The target is a DinB family protein from unclassified Chloroflexota.

Target sequence: MVARAGHRLRGAPTAGATMTKAGSTEADDLEQLLRGLQEAHESLVEALKGADQERFAEQDGGDSGKAIIERTSDDVNFYYGRLAARAISLPQPPCVQRADFSSLREAVAALQVAHRRFTNLLHDLTPKDLARQAADPELGSYTMRQILEMATSHYALRAQQLAEVQRGTAPAGS

Starting minibinder sequence: MSRSDRPAIPPDFLATLVALPRGKPAVLNQSEATVRRLHRRFVGNSPYYAVEVDERGRVVLRRR

Predicted complex (target, then binder):
Amino acid sequence: MVARAGHRLRGAPTAGATMTKAGSTEADDLEQLLRGLQEAHESLVEALKGADQERFAEQDGGDSGKAIIERTSDDVNFYYGRLAARAISLPQPPCVQRADFSSLREAVAALQVAHRRFTNLLHDLTPKDLARQAADPELGSYTMRQILEMATSHYALRAQQLAEVQRGTAPAGS
Amino acid sequence: MSRSDRPAIPPDFLATLVALPRGKPAVLNQSEATVRRLHRRFVGNSPYYAVEVDERGRVVLRRR
């Protein structure tokens, strides 16, 4: 999980809390999952805010940053949000338009709105909810824990993809 | 591609992609067809991740 990014977050010291590892509660698990989700989202937003506006829609041998973030927003709205609401028996989130951003600024705002819509579903989660399951014939069957872990990893993956696209390699002597 | 034939996404697949060091392959326990579908779904046209089959027939994922 964090082998290359380090073991723990800056704000996750090993003091005291690790002395009761066998006594870790479901509340600790939920808190850590929600914190990780938020941190992964914020890292992606930070990367997106630093992206080059002129190159946002450019395709240099792969997906553009625009395409990467549009897919991210759509997956949050139509995959993770759908699964999460189903797992805890909430109404399905509203069917919004598929993402098609006209600017970097619009992409940042839309990604933040999608995330807030998703986390609003999670507002009243209890630790026991982590074991509840969603089954979807198109998307698969997952526990709430798995949905949160997948969404977190999804944000991290998209941040890596965006960074690779934005780094680009200039041709020599051009 | 039929939605009814869509394989379940292994819950750790995305985490495996995120943690994959450059150049180092990770052997996956899924069929080549399943892994290629997941790769297309989540990685798309990215040149930075590749699905390969090694000489023993094992499906590996490599970050370039």

Every structure and outcome here comes from computational prediction and assessment of the binding interface, not from measurement.

Problem: Is p.Arg40Leu, in the binder's second helix, harmful or helpful?

Solution: Neither, according to the prediction. Neither arginine nor leucine keeps a stable contact with the target, which probably explains why losing the charge matters so little. Elsewhere, binder Pro11 gains packing on target Tyr142, while binder Val43, Asn45 and Tyr49 lose contacts. The starting design remains the current lead.

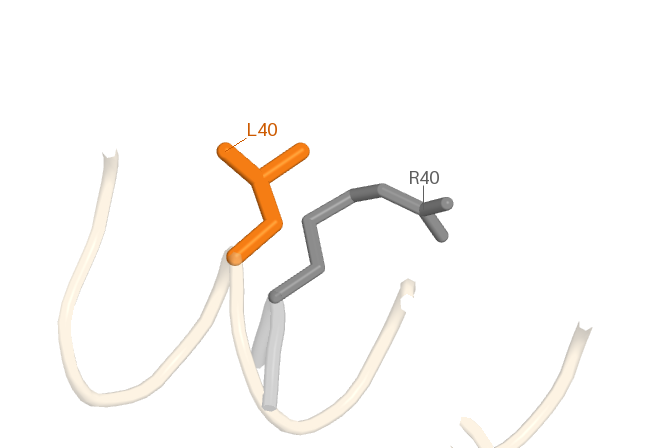
The p.Arg40Leu site, with the old side chain gray and the new one orange; target residues, blue in close-ups, are too distant to appear here. Only one of the repeated predictions is pictured each time, with dashes for its possible hydrogen bonds; a bond that most other predictions lack is treated as absent in the text.

Problem: Does binding survive the loop substitution p.Leu20Gly intact?

Solution: No, it is predicted to weaken, and Leu20 stays. Neither residue has a lasting contact with the target, so direct contacts do not explain the loss. Glycine may make the loop after the binder's first helix too flexible, or remove support from the fold.

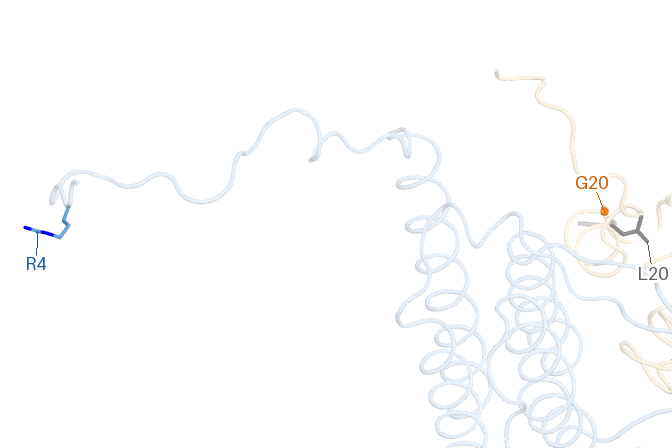
The p.Leu20Gly site with target Arg4.

Problem: I need a binder at least as good as the current lead. Does the p.Pro7Leu variant clear that bar?

Solution: Yes, and it is predicted to surpass it. Position 7, in the binder's N-terminal loop, holds no steady contact before or after, but binder Pro11 now packs against target Tyr142. Removing proline's backbone constraint may let the loop settle better, though the same contact appeared with p.Arg40Leu without a net gain. The Leu7 variant becomes the current lead.

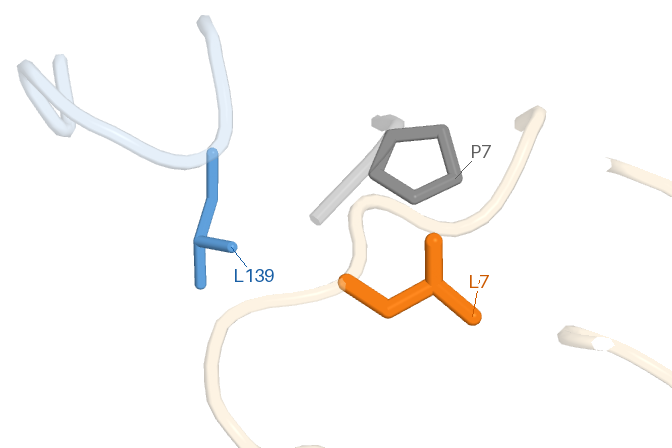
The p.Pro7Leu site with target Leu139, the old binder laid onto the new pose.

Problem: Classify the effect of p.Ala8Ser on binding to the target as increased, decreased or unchanged.

Solution: Essentially unchanged, as modelled. In the binder's N-terminal loop, Ala8 only grazes target Leu139 and Tyr142. Serine also brushes target Glu138 and Gly140, but its hydroxyl finds no steady hydrogen bond. A backbone hydrogen bond between binder Asn45 and target Asp63 is lost. Ala8 is kept.

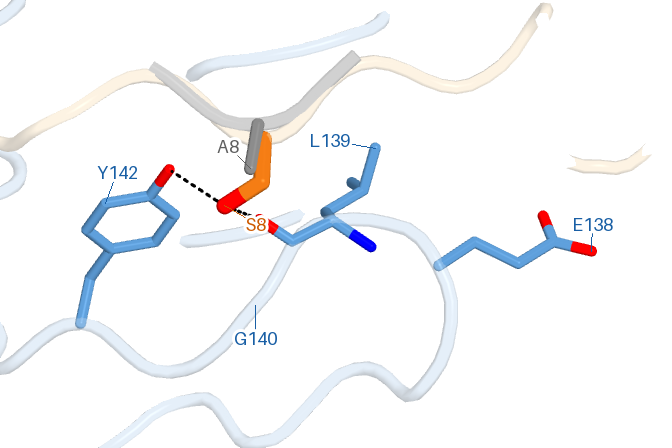
The p.Ala8Ser site with target Glu138, Leu139, Gly140 and Tyr142.

Problem: Say what p.Tyr49Arg, in the binder's first strand, does to the interaction with the target.

Solution: It greatly tightens the predicted interaction. Tyrosine lies against target Leu157 and hydrogen-bonds to target Gln160. Arginine keeps a bond to Gln160 and adds a salt bridge to target Glu164, so a long, positive side chain appears to suit this acidic spot. Binder Val18 also gains packing on target Ser153, while binder Tyr48 loses its hydrogen bond to the Glu164 backbone. Arg49 joins Leu7 in the current lead.

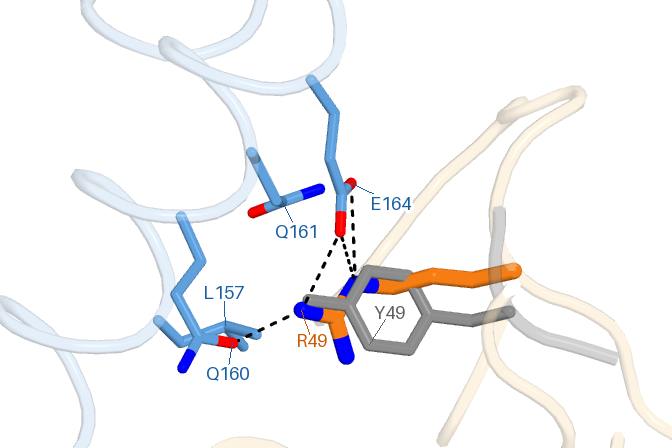
The p.Tyr49Arg site with target Leu157, Gln160, Gln161 and Glu164.

Problem: Would p.Val18Leu, in the binder's first helix, strengthen its grip on the target?

Solution: No, the modelled grip weakens. Valine nestles against target Ser153, Ala156 and Leu157, with a backbone hydrogen bond to Gln160. Leucine keeps that bond but packs against Gln160 instead of Leu157, and binder Leu14 loses its packing on Ser153. The longer side chain probably fits this patch of helix less snugly. Val18 stays.

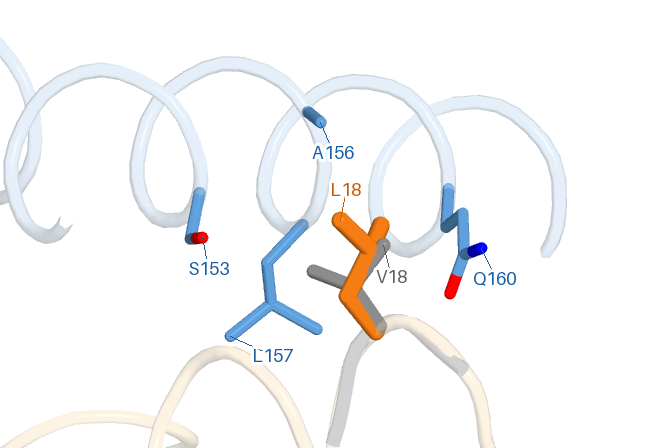
The p.Val18Leu site with target Ser153, Ala156, Leu157 and Gln160.

Problem: Is p.Val18Ile, at the same position, harmful or helpful?

Solution: Harmful, the prediction suggests. Isoleucine retains valine's contacts with target Ser153, Leu157 and Gln160 but loses Ala156. Binder Ile9 also gives up its backbone hydrogen bond to target Tyr142 and its packing on Met150. Since both larger side chains do worse despite different branching, size seems to be the limit. The current lead keeps valine.

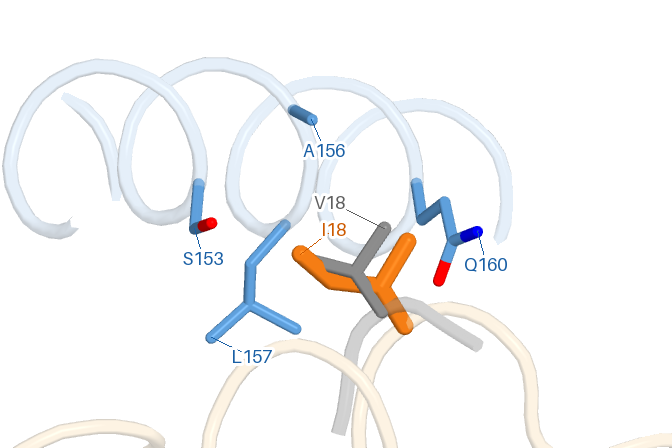
The p.Val18Ile site with target Ser153, Ala156, Leu157 and Gln160.

Problem: Does binding survive p.Phe42His, in the binder's second helix, intact?

Solution: Yes, predicted binding holds. In the current lead, Phe42 hydrogen-bonds to target Arg158 through its backbone, and histidine does the same, which may be why a more polar ring is tolerated. Binder Leu14 loses packing on target Ser153 at no evident cost. Phe42 is retained.

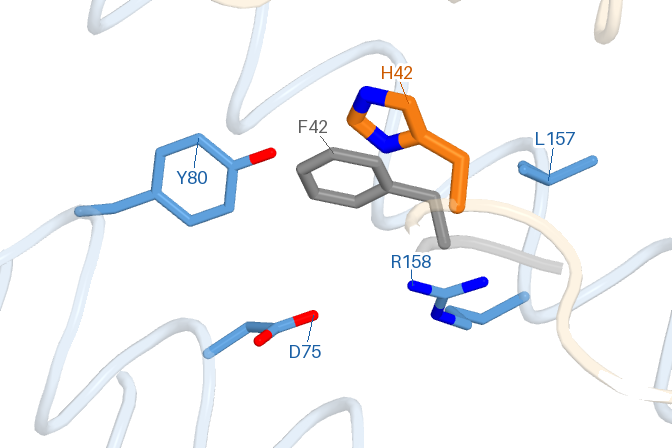
The p.Phe42His site with target Asp75, Tyr80, Leu157 and Arg158.

Problem: I need a binder that at least matches the current lead. Does the p.Arg49Glu variant clear that bar?

Solution: No, it is predicted to fall far short. This strand position loses both the hydrogen bond to target Gln160 and the salt bridge to Glu164, which probably repels the new glutamate. The binder shifts: its Pro10 and Pro11 gain packing on target Leu139 and Met150, respectively, while its Ile9 loses contacts. Arg49 stays.

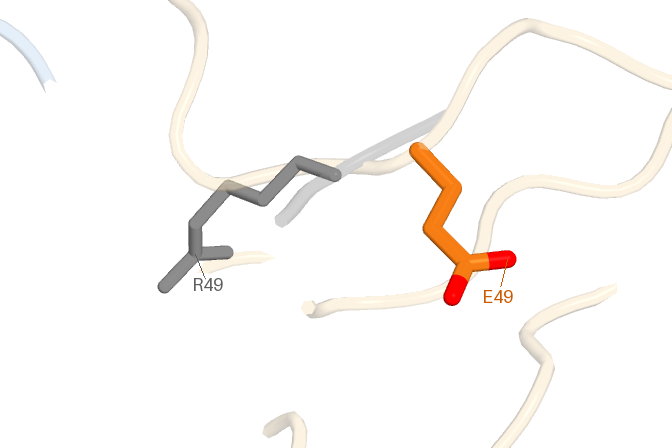
The p.Arg49Glu site, the old binder laid onto the new pose, with no target residue near enough to draw.

Problem: Classify the effect of the loop substitution p.Ser46Asp on binding as increased, decreased or unchanged.

Solution: Increased, by prediction. Serine only skims target Glu164, whereas aspartate hydrogen-bonds to target Gln161 and packs against it. Binder Phe42 gains packing and a backbone hydrogen bond with target His154, and the backbone of binder Val43 bonds to target Arg158. These gains apparently outweigh placing a negative charge near Glu164 and losing the packing of binder Ile9 on target Met150. Asp46 is carried forward with Leu7 and Arg49.

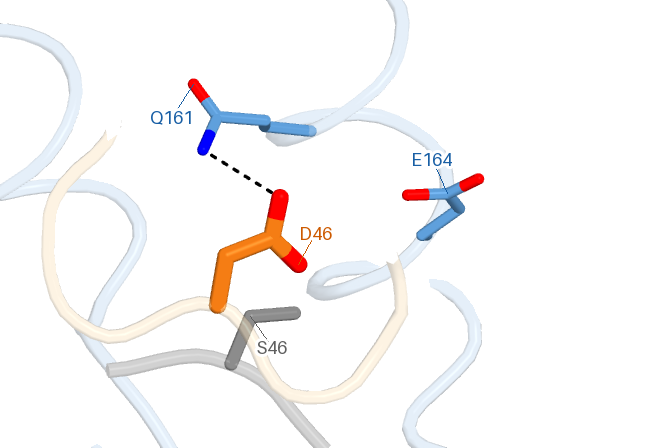
The p.Ser46Asp site with target Gln161 and Glu164.

Problem: Say what p.Arg40Asp, in the binder's second helix, does to the interaction.

Solution: Nothing notable; the computed interaction holds. Arg40 has only a glancing contact with target Arg71. Aspartate makes a backbone hydrogen bond to that residue, and binder Val43 gains packing on target Leu157. No salt bridge forms, which may be why reversing the charge brings no benefit. Arg40 remains.

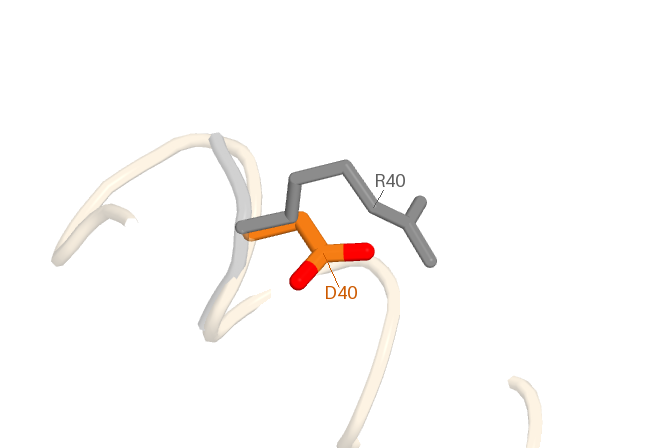
The p.Arg40Asp site, with no target residue close enough to show.

Problem: Would the loop substitution p.Pro47Thr strengthen how the binder grips the target?

Solution: No, it weakens the predicted grip. Proline rests on target Gly61 and Gly62, whereas threonine finds no stable partner and the binder repositions. Binder Arg6 gains a salt bridge to target Glu138 and binder Ile9 changes packing partners, but binder Phe42 loses its packing on target Tyr79 and its backbone bond to His154. The proline ring probably both stiffens the loop and fits the exposed backbone of the glycines. Pro47 is kept.

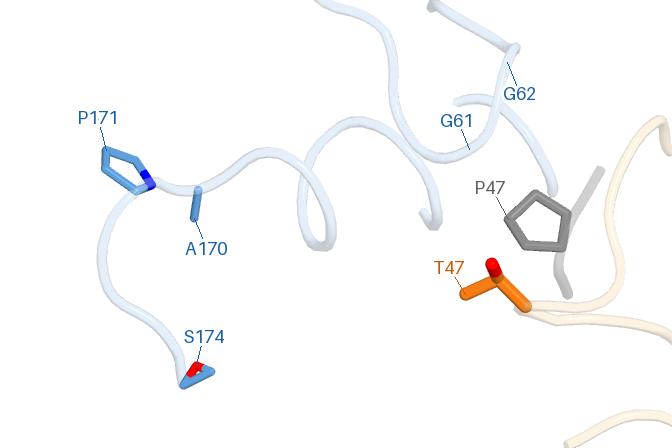
The p.Pro47Thr site with target Gly61, Gly62, Ala170, Pro171 and Ser174.

Problem: Is p.Asp5Val, in the binder's N-terminal loop, harmful or helpful?

Solution: Neither, as modelled. Aspartate just brushes target Pro137 and valine makes no lasting contact, so little seems to depend on this side chain. Binder Ile9 trades packing on target Tyr142 for Met150. The current lead is unchanged.

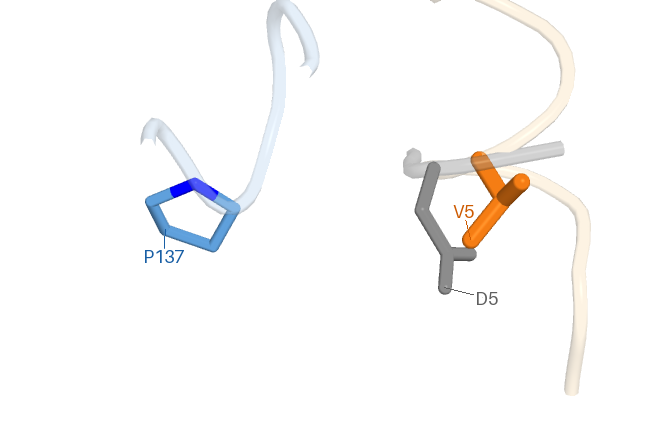
The p.Asp5Val site with target Pro137.

Problem: Does binding survive p.Arg63Asn, in the binder's second strand, intact?

Solution: No, predicted binding weakens sharply. Arg63 forms a salt bridge with target Glu164, which the short, neutral asparagine scarcely reaches. Binder Ile9, Phe42 and Asp46 also lose packing on target Tyr142, His154 and Gln161, respectively. Glu164 seems best served by binder Arg49 and Arg63 together, and Arg63 stays.

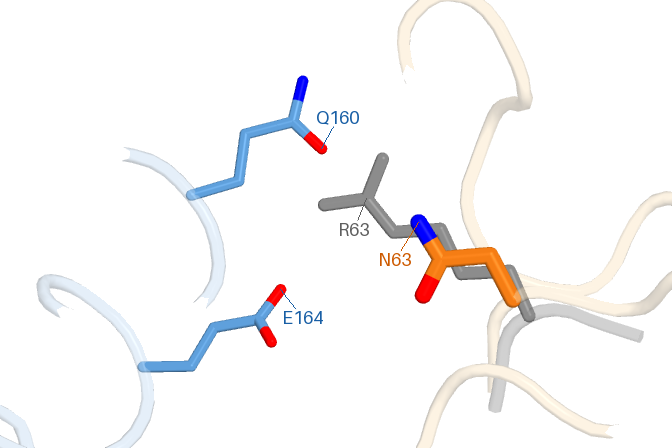
The p.Arg63Asn site with target Gln160 and Glu164.

Problem: I need a binder no worse than the current lead. Does the p.Gly44Pro variant clear that bar?

Solution: No, it falls short in the prediction. Glycine, just after the binder's second helix, lightly touches target Asp63 and Arg71. Proline packs against Arg71, and binder Ile9 and Leu14 gain packing on target Met150. However, Leu14 leaves target Ser153, and binder Phe42 loses its packing on target Tyr79 and its backbone bond to His154. Proline's restricted backbone may distort the end of the helix. Gly44 is retained.

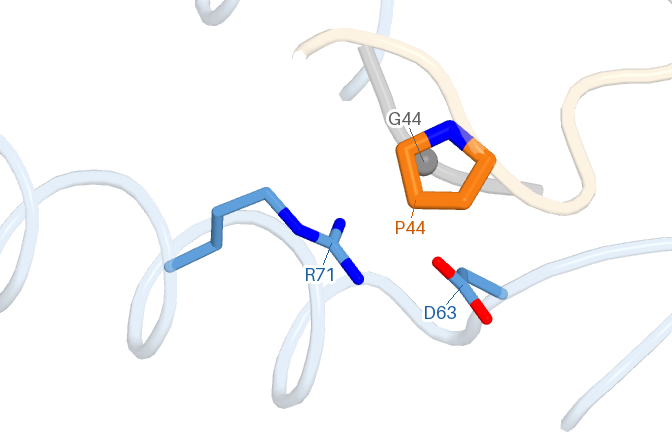
The p.Gly44Pro site with target Asp63 and Arg71.

Problem: Classify the effect of p.Arg49Tyr, which restores the starting residue in the binder's first strand, as increased, decreased or unchanged binding.

Solution: Greatly decreased, by prediction. Arg49 packs against target Leu157, hydrogen-bonds to Gln160 and pairs with Glu164. The tyrosine variant cannot be placed reliably on the target, so its contacts are unknown. Loss of the salt bridge is a plausible cause, consistent with the earlier trial in the opposite direction. Arg49 remains.

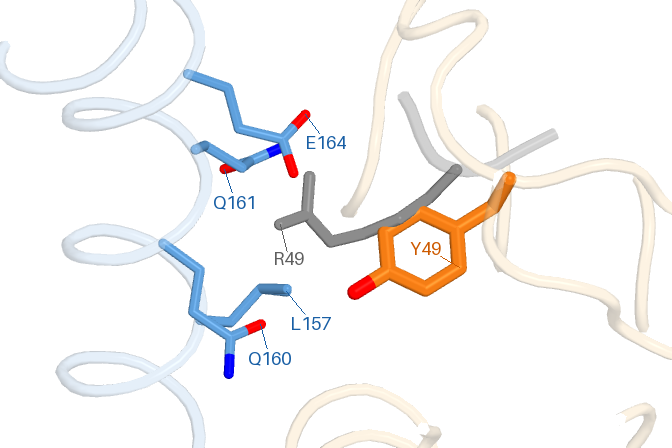
The p.Arg49Tyr site with target Leu157, Gln160, Gln161 and Glu164.

Problem: Say what p.Arg49Ile does to the interaction with the target.

Solution: It loosens the modelled interaction severely. Isoleucine keeps none of arginine's contacts, not even with hydrophobic target Leu157. The binder moves, and its Phe42 leaves target Tyr79 and swaps a backbone bond to His154 for one to Gln161. Acidic, aromatic and aliphatic replacements all fare much worse, suggesting that this position needs arginine's reach and charge. The current lead stands.

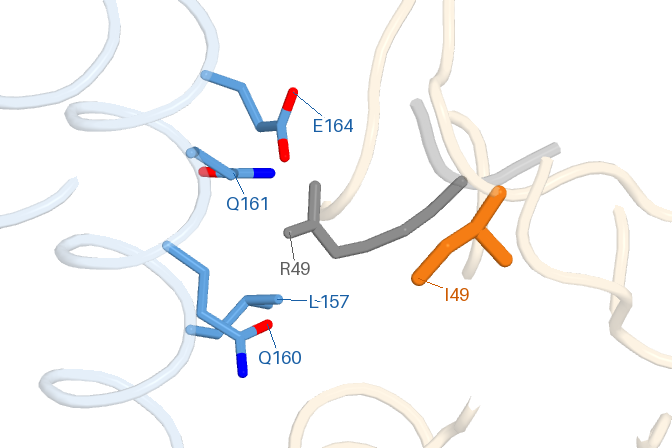
The p.Arg49Ile site with target Leu157, Gln160, Gln161 and Glu164.

Problem: Would p.Arg40Met, in the binder's second helix, strengthen its grip on the target?

Solution: No, predicted binding stays roughly where it was. Both side chains merely graze target Arg71, and binder Pro47 loses packing on target Gly62. With leucine, aspartate and methionine all tolerated, position 40 appears peripheral to the interface. Arg40 is kept.

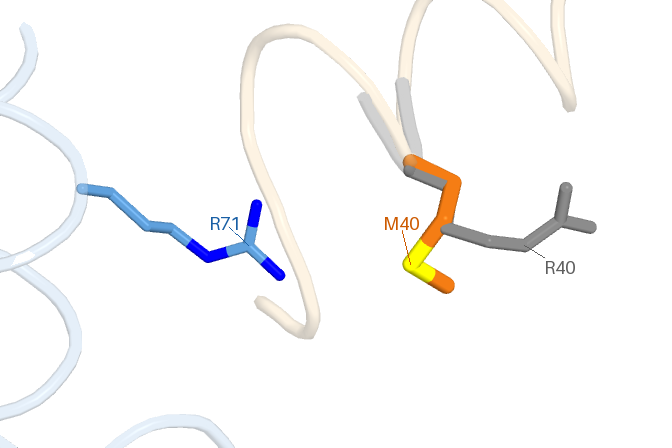
The p.Arg40Met site with target Arg71.

The best design overall carries p.Pro7Leu + p.Ser46Asp + p.Tyr49Arg. It is predicted to bind far better than the starting design, and its interface is modelled with confidence.

Final sequence: MSRSDRLAIPPDFLATLVALPRGKPAVLNQSEATVRRLHRRFVGNDPYRAVEVDERGRVVLRRR

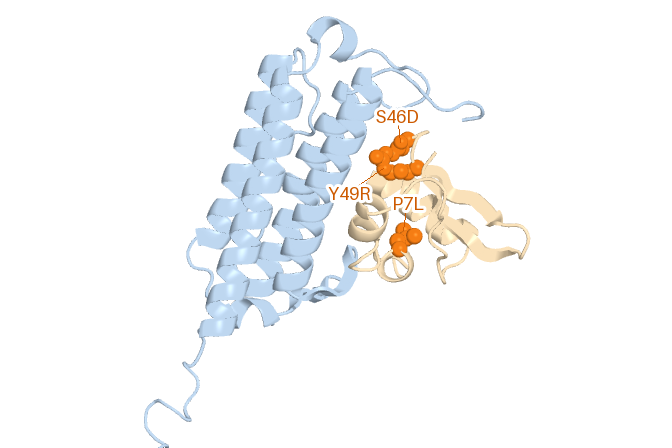
The whole final complex, with the target pale blue, the binder pale orange and the side chains that differ from the start as orange spheres.

The predictions most strongly favor positive charge around target Glu164, supplied by arginines at binder positions 49 and 63, with Arg49 also engaging target Leu157 and Gln160. Nearby, they favor aspartate at binder position 46 to hydrogen-bond with target Gln161. Binder Leu14, Leu17 and Val18 provide hydrophobic packing along the target helix from Ser153 to Leu157, with compact valine preferred at 18. Binder Phe42 and Val43 add backbone hydrogen bonds. Binder Ile9 and Pro11 on target Tyr142, binder Arg41 paired with target Asp75, and binder Tyr48 against the target's C-terminal loop extend the modelled interface, though no substitution tests them.

In the binder's loops, the predictions favor leucine at 7 and 20, glycine at 44 and proline at 47, possibly for their influence on backbone shape. Positions 5, 8 and 40 tolerate the substitutions tried without benefiting from them. The changes to avoid, on these predictions, are replacing Arg49 or Arg63, enlarging Val18, putting glycine at 20 or proline at 44, and giving up Pro47.